# Reshaping a Minibinder Against a DUF4168 Domain

The surface this binder covers is built mostly from helices, with methionines, leucines and other nonpolar side chains set among arginines and histidines. It belongs to a DUF4168 domain-containing protein from an unclassified Aquisalimonas.

Target sequence: MGTNAAEPAEDVFGDDVTLEAFSQAYAGVERVRQQYAPAIEQAESRQQRRQLMHQAHRDMREVIEAEGLTLGGYSRASLAVKEDPELKRDVRDLVEANR

The starting binder has 83 residues, forming three helices and a short tail: DILERLIIAMEDTAVAIIRAAARGGAGAREVRRLKRRLRRLFRRHRREVARRRAATSSGDEQDALQEALDIARLIYNFVRDDY

The two are predicted to dock like this:
């Protein structure tokens, strides 16, 4: 199996992974990126930049898990949304509606 | 180990994207080049994980390989669409 094709949305989204939970996790991951990217850009050493990147990944994981998702579930949902323009719009709409 | 080297290369590439993007229009061509490199590294990592998953019957190794894939996707998604 292991190809690059995304799973169909009906196979990814269901009782365990809802579009609403994914959309909240997606917004939280965006906030983590916004928080860490300037610090990574301004850091003067390669070691500090890598440490900031590792910490950003930990915070992203915490945000995802706070919405009840596993990292794997989030990753599969992210790929499915990337491959489906209608889902991508739905996620954007949910993020905006839940502000 | 090739999976470890690929993760390090992906992290370095993601940092480079962030730094190039900070230069705005002056860095835009380099951002596009680095995104193509990151995508290639991600595909190589995914392919190697798939090869190892097919070669093992160990449940513990299957779980570790899935975790490695999930981490690689977080690196990729960190810079995917916003730079």
């Amino acid at each position: 199996m292991g190809t690059n094709a995304a799973e169909p949305a009906e196979d990814v989204f269901g009782d365990d992974v809802t579009l609403e939970a994914f959309s909240q996790a997606y917004a939280g991951v965006e906030r983590v990126r916004q928080q860490y990217a300037p610090a990574i850009e301004q850091a003067e050493s390669r070691q500090q930049r890598r440490q900031l990147m590792h910490q950003a990944h930990r915070d992203m994981r915490e945000v995802i898990e706070a919405e009840g998702l596993t990292l794997g579930g989030y990753s599969r949902a992210s790929l499915a949304v990337k491959e489906d323009p209608e889902l991508k719009r739905d996620v954007r709409d949910l993020v905006e509606a839940n502000r | 180990d090739i999976l470890e080297r690929l993760i390090i290369a992906m992290e370095d590439t993601a940092v480079a994207i962030i730094r190039a993007a900070a230069r705005g229009g002056a860095g835009a061509r380099e951002v596009r080049r680095l995104k193509r490199r990151l995508r290639r590294l991600f595909r190589r990592h995914r392919r190697e994980v798939a090869r190892r998953r097919a070669a093992t019957s160990s449940g513990d190794e299957q779980d570790a390989l899935q975790e490695a894939l999930d981490i690689a996707r977080l690196i990729y998604n960190f810079v995917r669409d916003d730079y």

Helices 1 and 3 make most of the starting contacts. Each candidate changes the binder and is compared with the incumbent, the best design so far. However plausible they look, the structures and binding effects here are all computed, and none is measured.

## Candidate 1: D12F

What happens when an aspartate on helix 1 becomes aromatic?

Result: Predicted binding is about the same. D12 forms a salt bridge with target R46, whereas F12 rests against target R46 and R50. Arginine can partner a ring as well as an acid, so one interaction may replace the other. The incumbent stays.

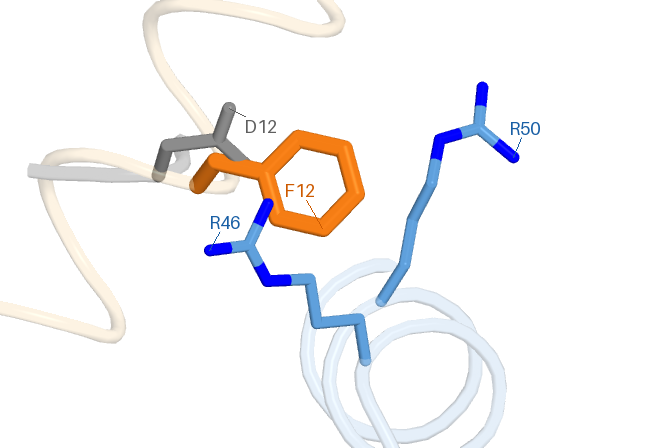
D12F beside target R46 and R50, with the old side chain gray, the new one orange and target residues blue. Only one of the repeated predictions is pictured each time, with dashes for its possible hydrogen bonds; some don't hold up in repeat predictions, and the text doesn't count them.

## Candidate 2: E11P and D70P

How do prolines fare in helices 1 and 3?

Result: The pair is expected to hurt and is dropped. In the incumbent, E11 makes a salt bridge with target R50 and a hydrogen bond to H54, while D70 touches target L71 and bonds to the G72 backbone. The candidate has no reliable modelled placement. Proline lacks the backbone NH that a helix needs, so either change could disrupt the fold.

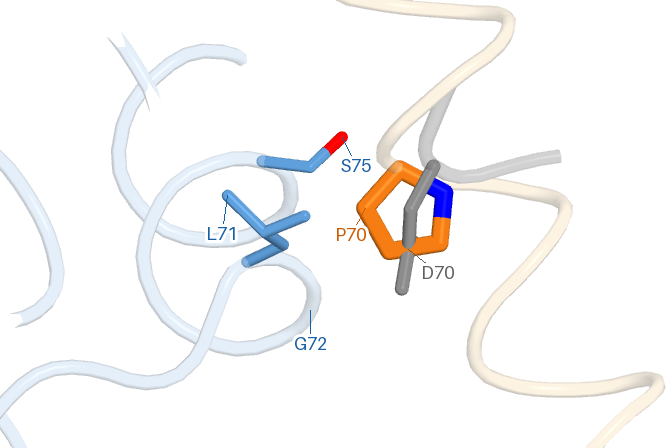
D70P with target L71, G72 and S75.

## Candidate 3: I18K

What does a lysine do at position 18 of helix 1?

Result: This candidate is expected to be a weaker binder. I18 sits against target A37, I40 and E41. Lysine could in principle pair with that glutamate, but no dependable binding arrangement emerges. The likely cost is losing a snug nonpolar fit, and I18 stays.

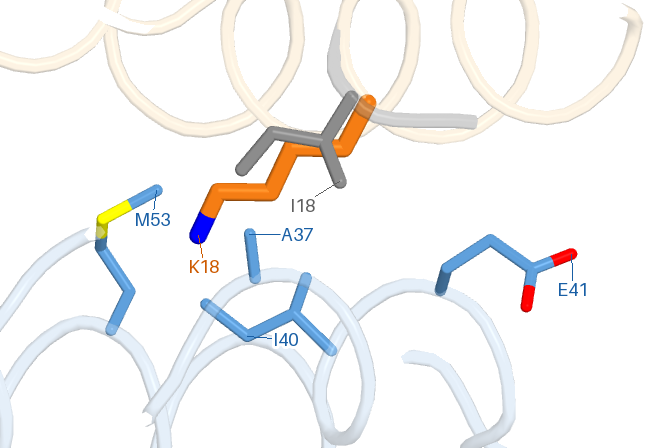
I18K laid onto the earlier design's pose, near target A37, I40, E41 and M53.

## Candidate 4: R19Q and L74W

What comes of a neutral residue on helix 1 and a larger one on helix 3?

Result: A predicted loss, so neither is kept. R19 lies near target R49, a like-charge pairing that glutamine would remove, and L74 leans on target L71. The candidate's position on the target is uncertain. Tryptophan may be too bulky here, but the two changes cannot be separated.

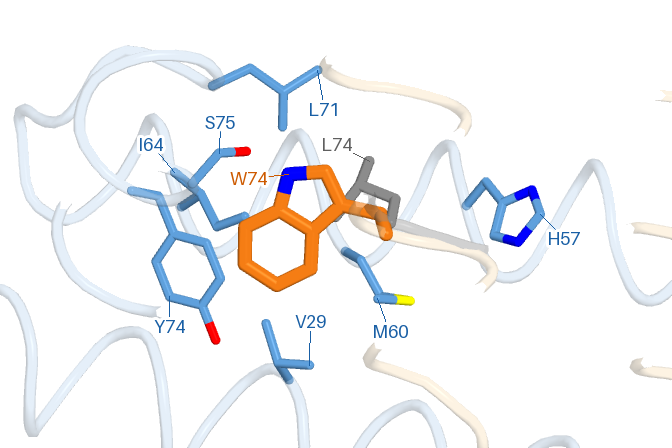
L74W laid onto the earlier design's pose, among target residues including H57, M60, I64 and L71.

## Candidate 5: R73I and R80F

How does the binder respond when arginines in helix 3 and the tail turn hydrophobic?

Result: It is predicted to bind far more tightly and becomes the incumbent. R73 touches target S75, and I73 adds target L79, a natural partner for a nonpolar side chain. R80 lies against target K82, while F80 finds no lasting contact. Elsewhere, binder F42 meets target L79, binder Y76 meets target K82, and binder D70 bonds to target S75.

Better packing and less positive charge near the target's lysine could both contribute. Neither change is tested alone.

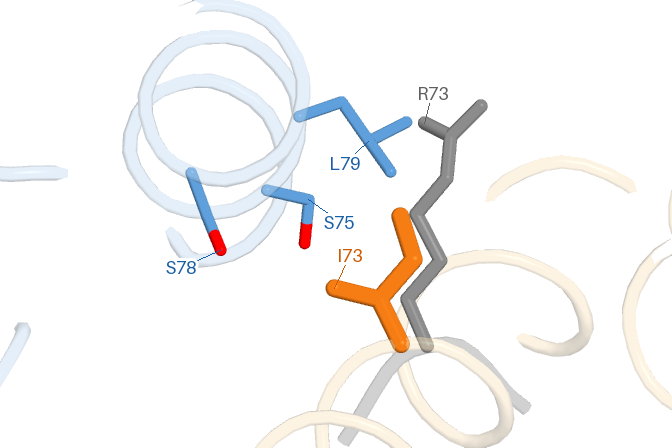
R73I with target S75, S78 and L79.

## Candidate 6: I8V and V15A

What follows from trimming two side chains on helix 1?

Result: Little difference is expected, and the incumbent stands. I8 only grazes target R46 and R50, while V8 settles against R50. V15 contacts target I40 and R49, and A15 keeps only R49. Binder R19 gains hydrogen bonds to the target backbone at E41 and A43, while binder D70 loses its bond to target S75. These small shifts may cancel.

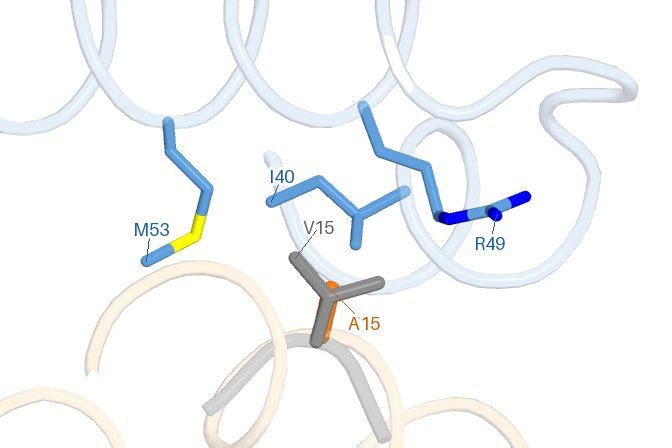
V15A with target I40, R49 and M53.

## Candidate 7: N77I

Which suits position 77 of helix 3, an amide or a branched hydrocarbon?

Result: Isoleucine gives a predicted gain and is carried forward. N77 hydrogen-bonds to target S78 and K82. I77 instead nestles against target M60 and Y74, and its backbone bonds to target R33. Binder F78 also reaches target Y36, although the binder's contacts with target L79 disappear.

This single change suggests that burying nonpolar surface here is worth more than the asparagine's hydrogen bonds, which must compete with water.

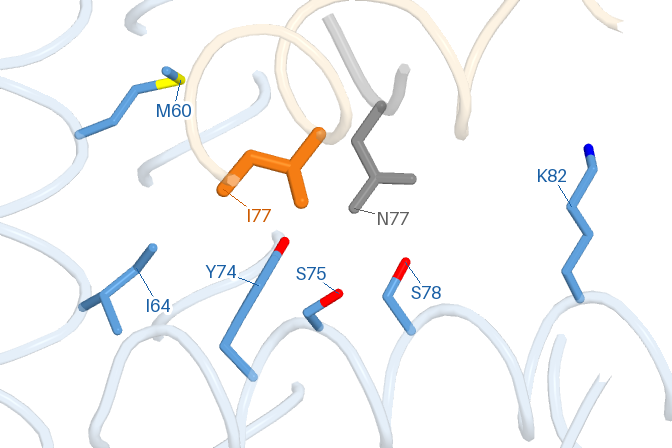
N77I among target M60, Y74, S78 and K82.

## Candidate 8: I77N and D82S

What if asparagine returns while a tail aspartate becomes serine?

Result: The candidate is predicted to bind more weakly and is set aside. N77 recovers its bonds to target S78 and K82 but gives up the packing on M60 and Y74. D82, though close to the like-charged target E30, bonds to target Y26 and forms salt bridges with R33 and R92. S82 retains only R33, through contact and a hydrogen bond. Undoing N77I could explain the loss, leaving serine's share unknown.

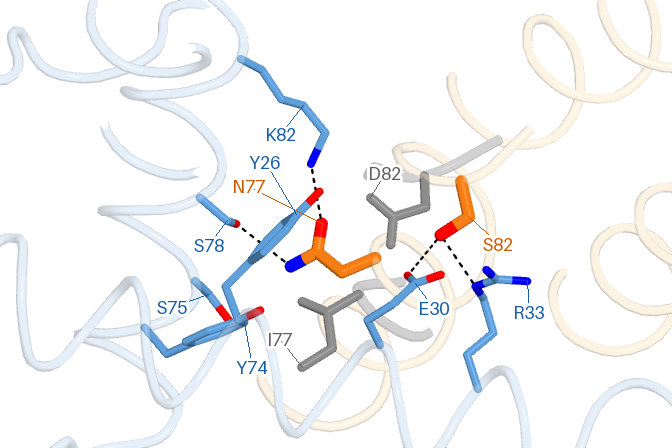
I77N and D82S with target residues including Y26, R33, Y74, S78 and K82.

## Candidate 9: I7Q and I18G

How does helix 1 take to a glutamine and a glycine?

Result: These changes are expected to hurt, and both are discarded. I7 has no persistent target contact, and Q7 merely brushes target R50. G18 loses the isoleucine's hold on target A37 and I40 and scarcely reaches E41. Glycine also tends to destabilize helices. Together with I18K, this points to a need for nonpolar bulk at position 18, though I7Q may contribute.

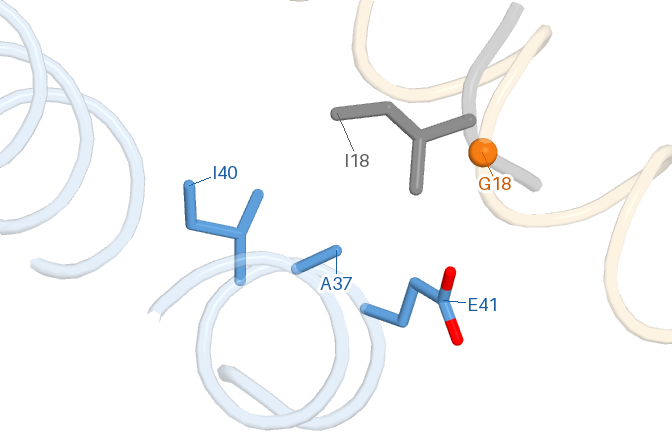
I18G with target A37, I40 and E41.

## Candidate 10: D82L and Y83F

What happens when the last two residues lose their polar side-chain groups?

Result: The new design is expected to be a stronger binder and takes over as incumbent. Position 82 gives up its salt bridges with target R33 and R92. L82 fits against target F22, Y26, V81 and K82, with a backbone bond to Y26. Y83 rests on target R33, whereas F83 lies among target Y26, K88, V91 and R92. Binder F80 now touches target S78 and makes a backbone bond to R33.

The tail appears to settle into a patch of rings and aliphatic chains that suits nonpolar residues. The credit belongs to the pair.

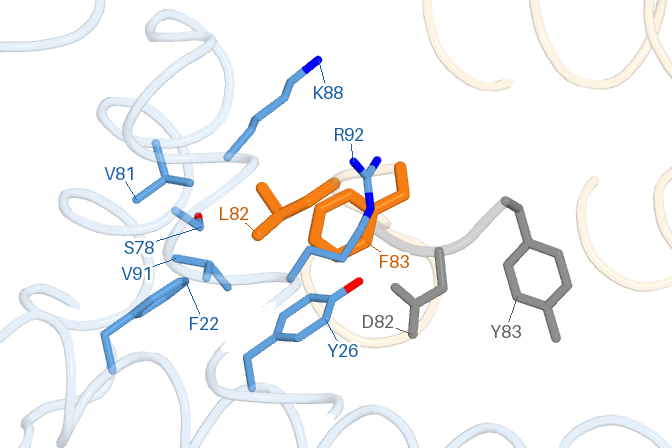
D82L and Y83F, with the old binder laid onto the new pose, near target F22, Y26, V81, K88, V91 and R92.

## Candidate 11: Y76H and D81I

What do a histidine on helix 3 and an isoleucine in the tail bring?

Result: Together they are expected to help, and both are kept. Neither Y76 nor H76 holds a consistent target contact. D81 makes a backbone bond to target K82, while I81 lies along target R33, whose hydrocarbon stem can support nonpolar packing. Binder I77 trades target M60 for V29, binder L82 adds a backbone bond to target K88, and binder E4 gains a salt bridge with target R50. A better-seated tail is a plausible cause, but neither change is isolated.

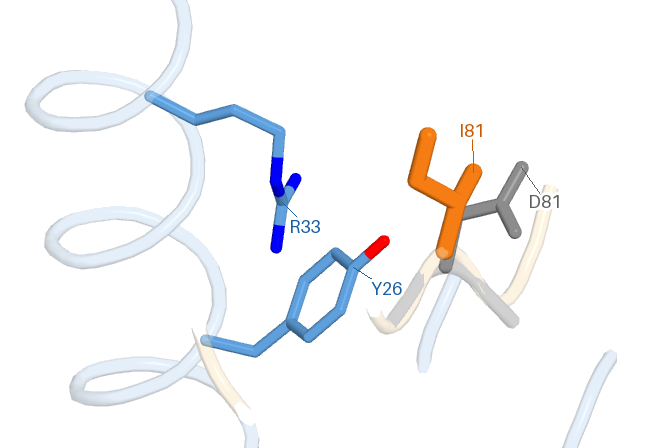
D81I with target Y26 and R33.

## Candidate 12: F78V and F83Q

How does the interface respond to replacing phenylalanines in helix 3 and the tail?

Result: With a large predicted loss, and the incumbent remains. F78 spans target R33, Y36, A37, I40, A56 and M60. V78 keeps the backbone bond to R33 but packs only against M53 and M60. Q83 replaces the ring's contacts with target Y26, K88, V91 and R92 by backbone bonds to K88 and R92. Both sites lose nonpolar coverage, and either could be responsible.

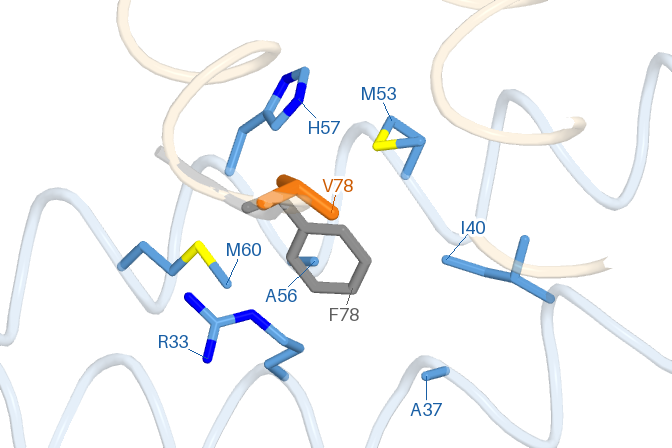
F78V among target residues including R33, A37, I40, M53, A56 and M60.

## Candidate 13: F78L and L82I

What about leucine at 78, along with isoleucine at 82?

Result: No real change is predicted, so the incumbent holds. I82 keeps the leucine's contacts with target F22, Y26 and V81, and packs on S78 and K88 in place of K82. L78 gives up most of the ring's contacts and has the same partners as V78: target M53, M60 and R33.

Contacts at 78 therefore do not explain the previous loss. F83Q may be the costlier change, or leucine may fill the space and support the helix better than valine.

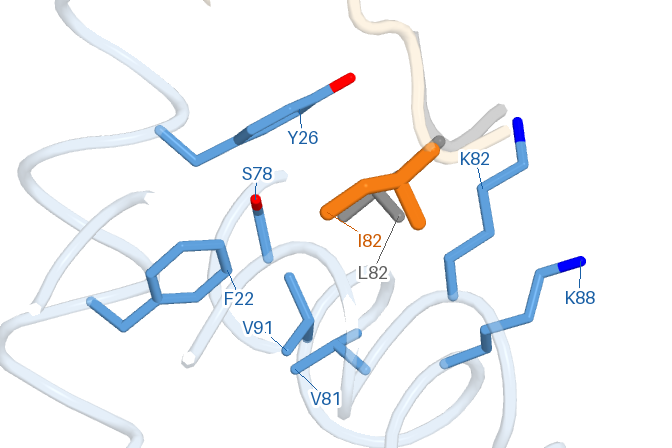
L82I among target residues including F22, Y26, S78, V81 and K88.

## Candidate 14: E11Y and R43Y

How do tyrosines perform on helices 1 and 2?

Result: Expected binding stays roughly level, and neither is adopted. Y11 keeps the glutamate's packing on target R50 and M53, swapping the R50 salt bridge for a bond to its backbone. R43 touches target N4, and Y43 adds a bond to the N4 backbone and contact with target L79. Salt bridges from binder E4 and E67 to target R50 and R61 vanish, perhaps offsetting the added packing.

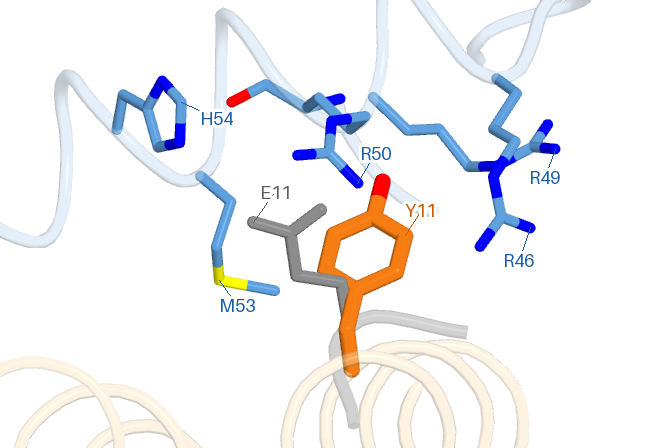
E11Y with target R46, R49, R50, M53 and H54.

## Candidate 15: E4A

What does alanine do near the start of helix 1?

Result: The predicted effect is neutral, and E4 stays. Its salt bridge with target R50 is gone, and A4 makes no regular contact. That bridge seems to be worth little, possibly because binder E11 also pairs with R50 in the incumbent.

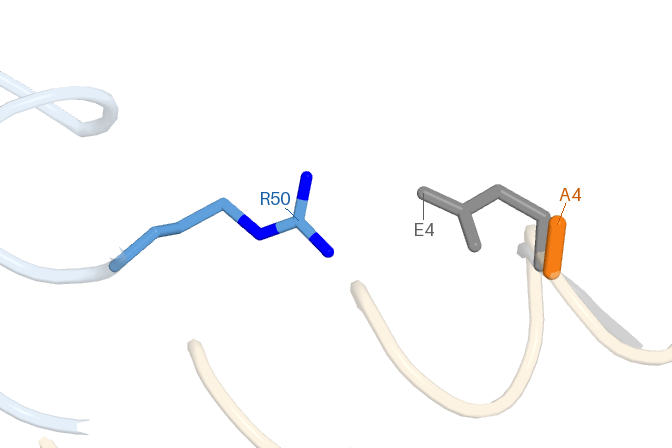
E4A with target R50.

## Candidate 16: E4Q

And glutamine at the same position?

Result: It is expected to bind about as well as the incumbent and is not adopted. Q4 resembles glutamate in size but lacks its charge, and only skims target R50. As with alanine, the salt bridge appears dispensable.

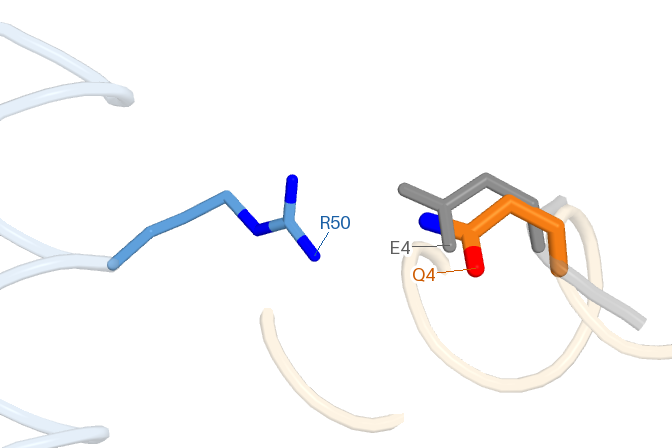
E4Q with target R50.

## The final design

The overall best is candidate 11, carrying R73I, Y76H, N77I, R80F, D81I, D82L and Y83F. Its modelled interface is confident, and it is predicted to bind far more tightly than the start.

Final sequence: DILERLIIAMEDTAVAIIRAAARGGAGAREVRRLKRRLRRLFRRHRREVARRRAATSSGDEQDALQEALDIAILIHIFVFILF

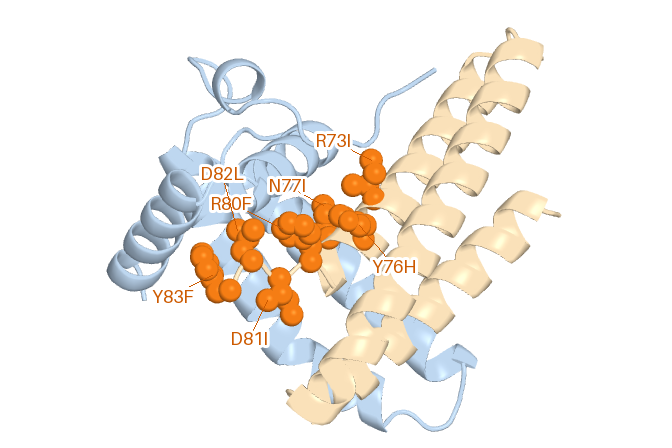
The final complex, with the target pale blue, the binder pale orange and side chains that differ from the start as orange spheres.

## What this target wants

The predictions favor nonpolar side chains along the end of helix 3 and the tail. The clearest case is isoleucine at 77, beside target V29 and Y74. Position 78 accepts phenylalanine or, alongside L82I, leucine near target M60. Leucine or isoleucine at 82 and phenylalanine at 83 cover the patch around target F22, Y26, V81 and V91. I73, F80 and I81 fit the trend, though each arrives with a second change.

On helix 1, the predictions favor keeping I18 against target A37 and I40. Positions 4, 11 and 12, facing target R46 and R50, appear tolerant, and their individual salt bridges replaceable.

They argue against lysine at 18 and, less certainly because these changes come in pairs, against glycine at 18, helical prolines, tryptophan at 74, and especially valine at 78 combined with glutamine at 83.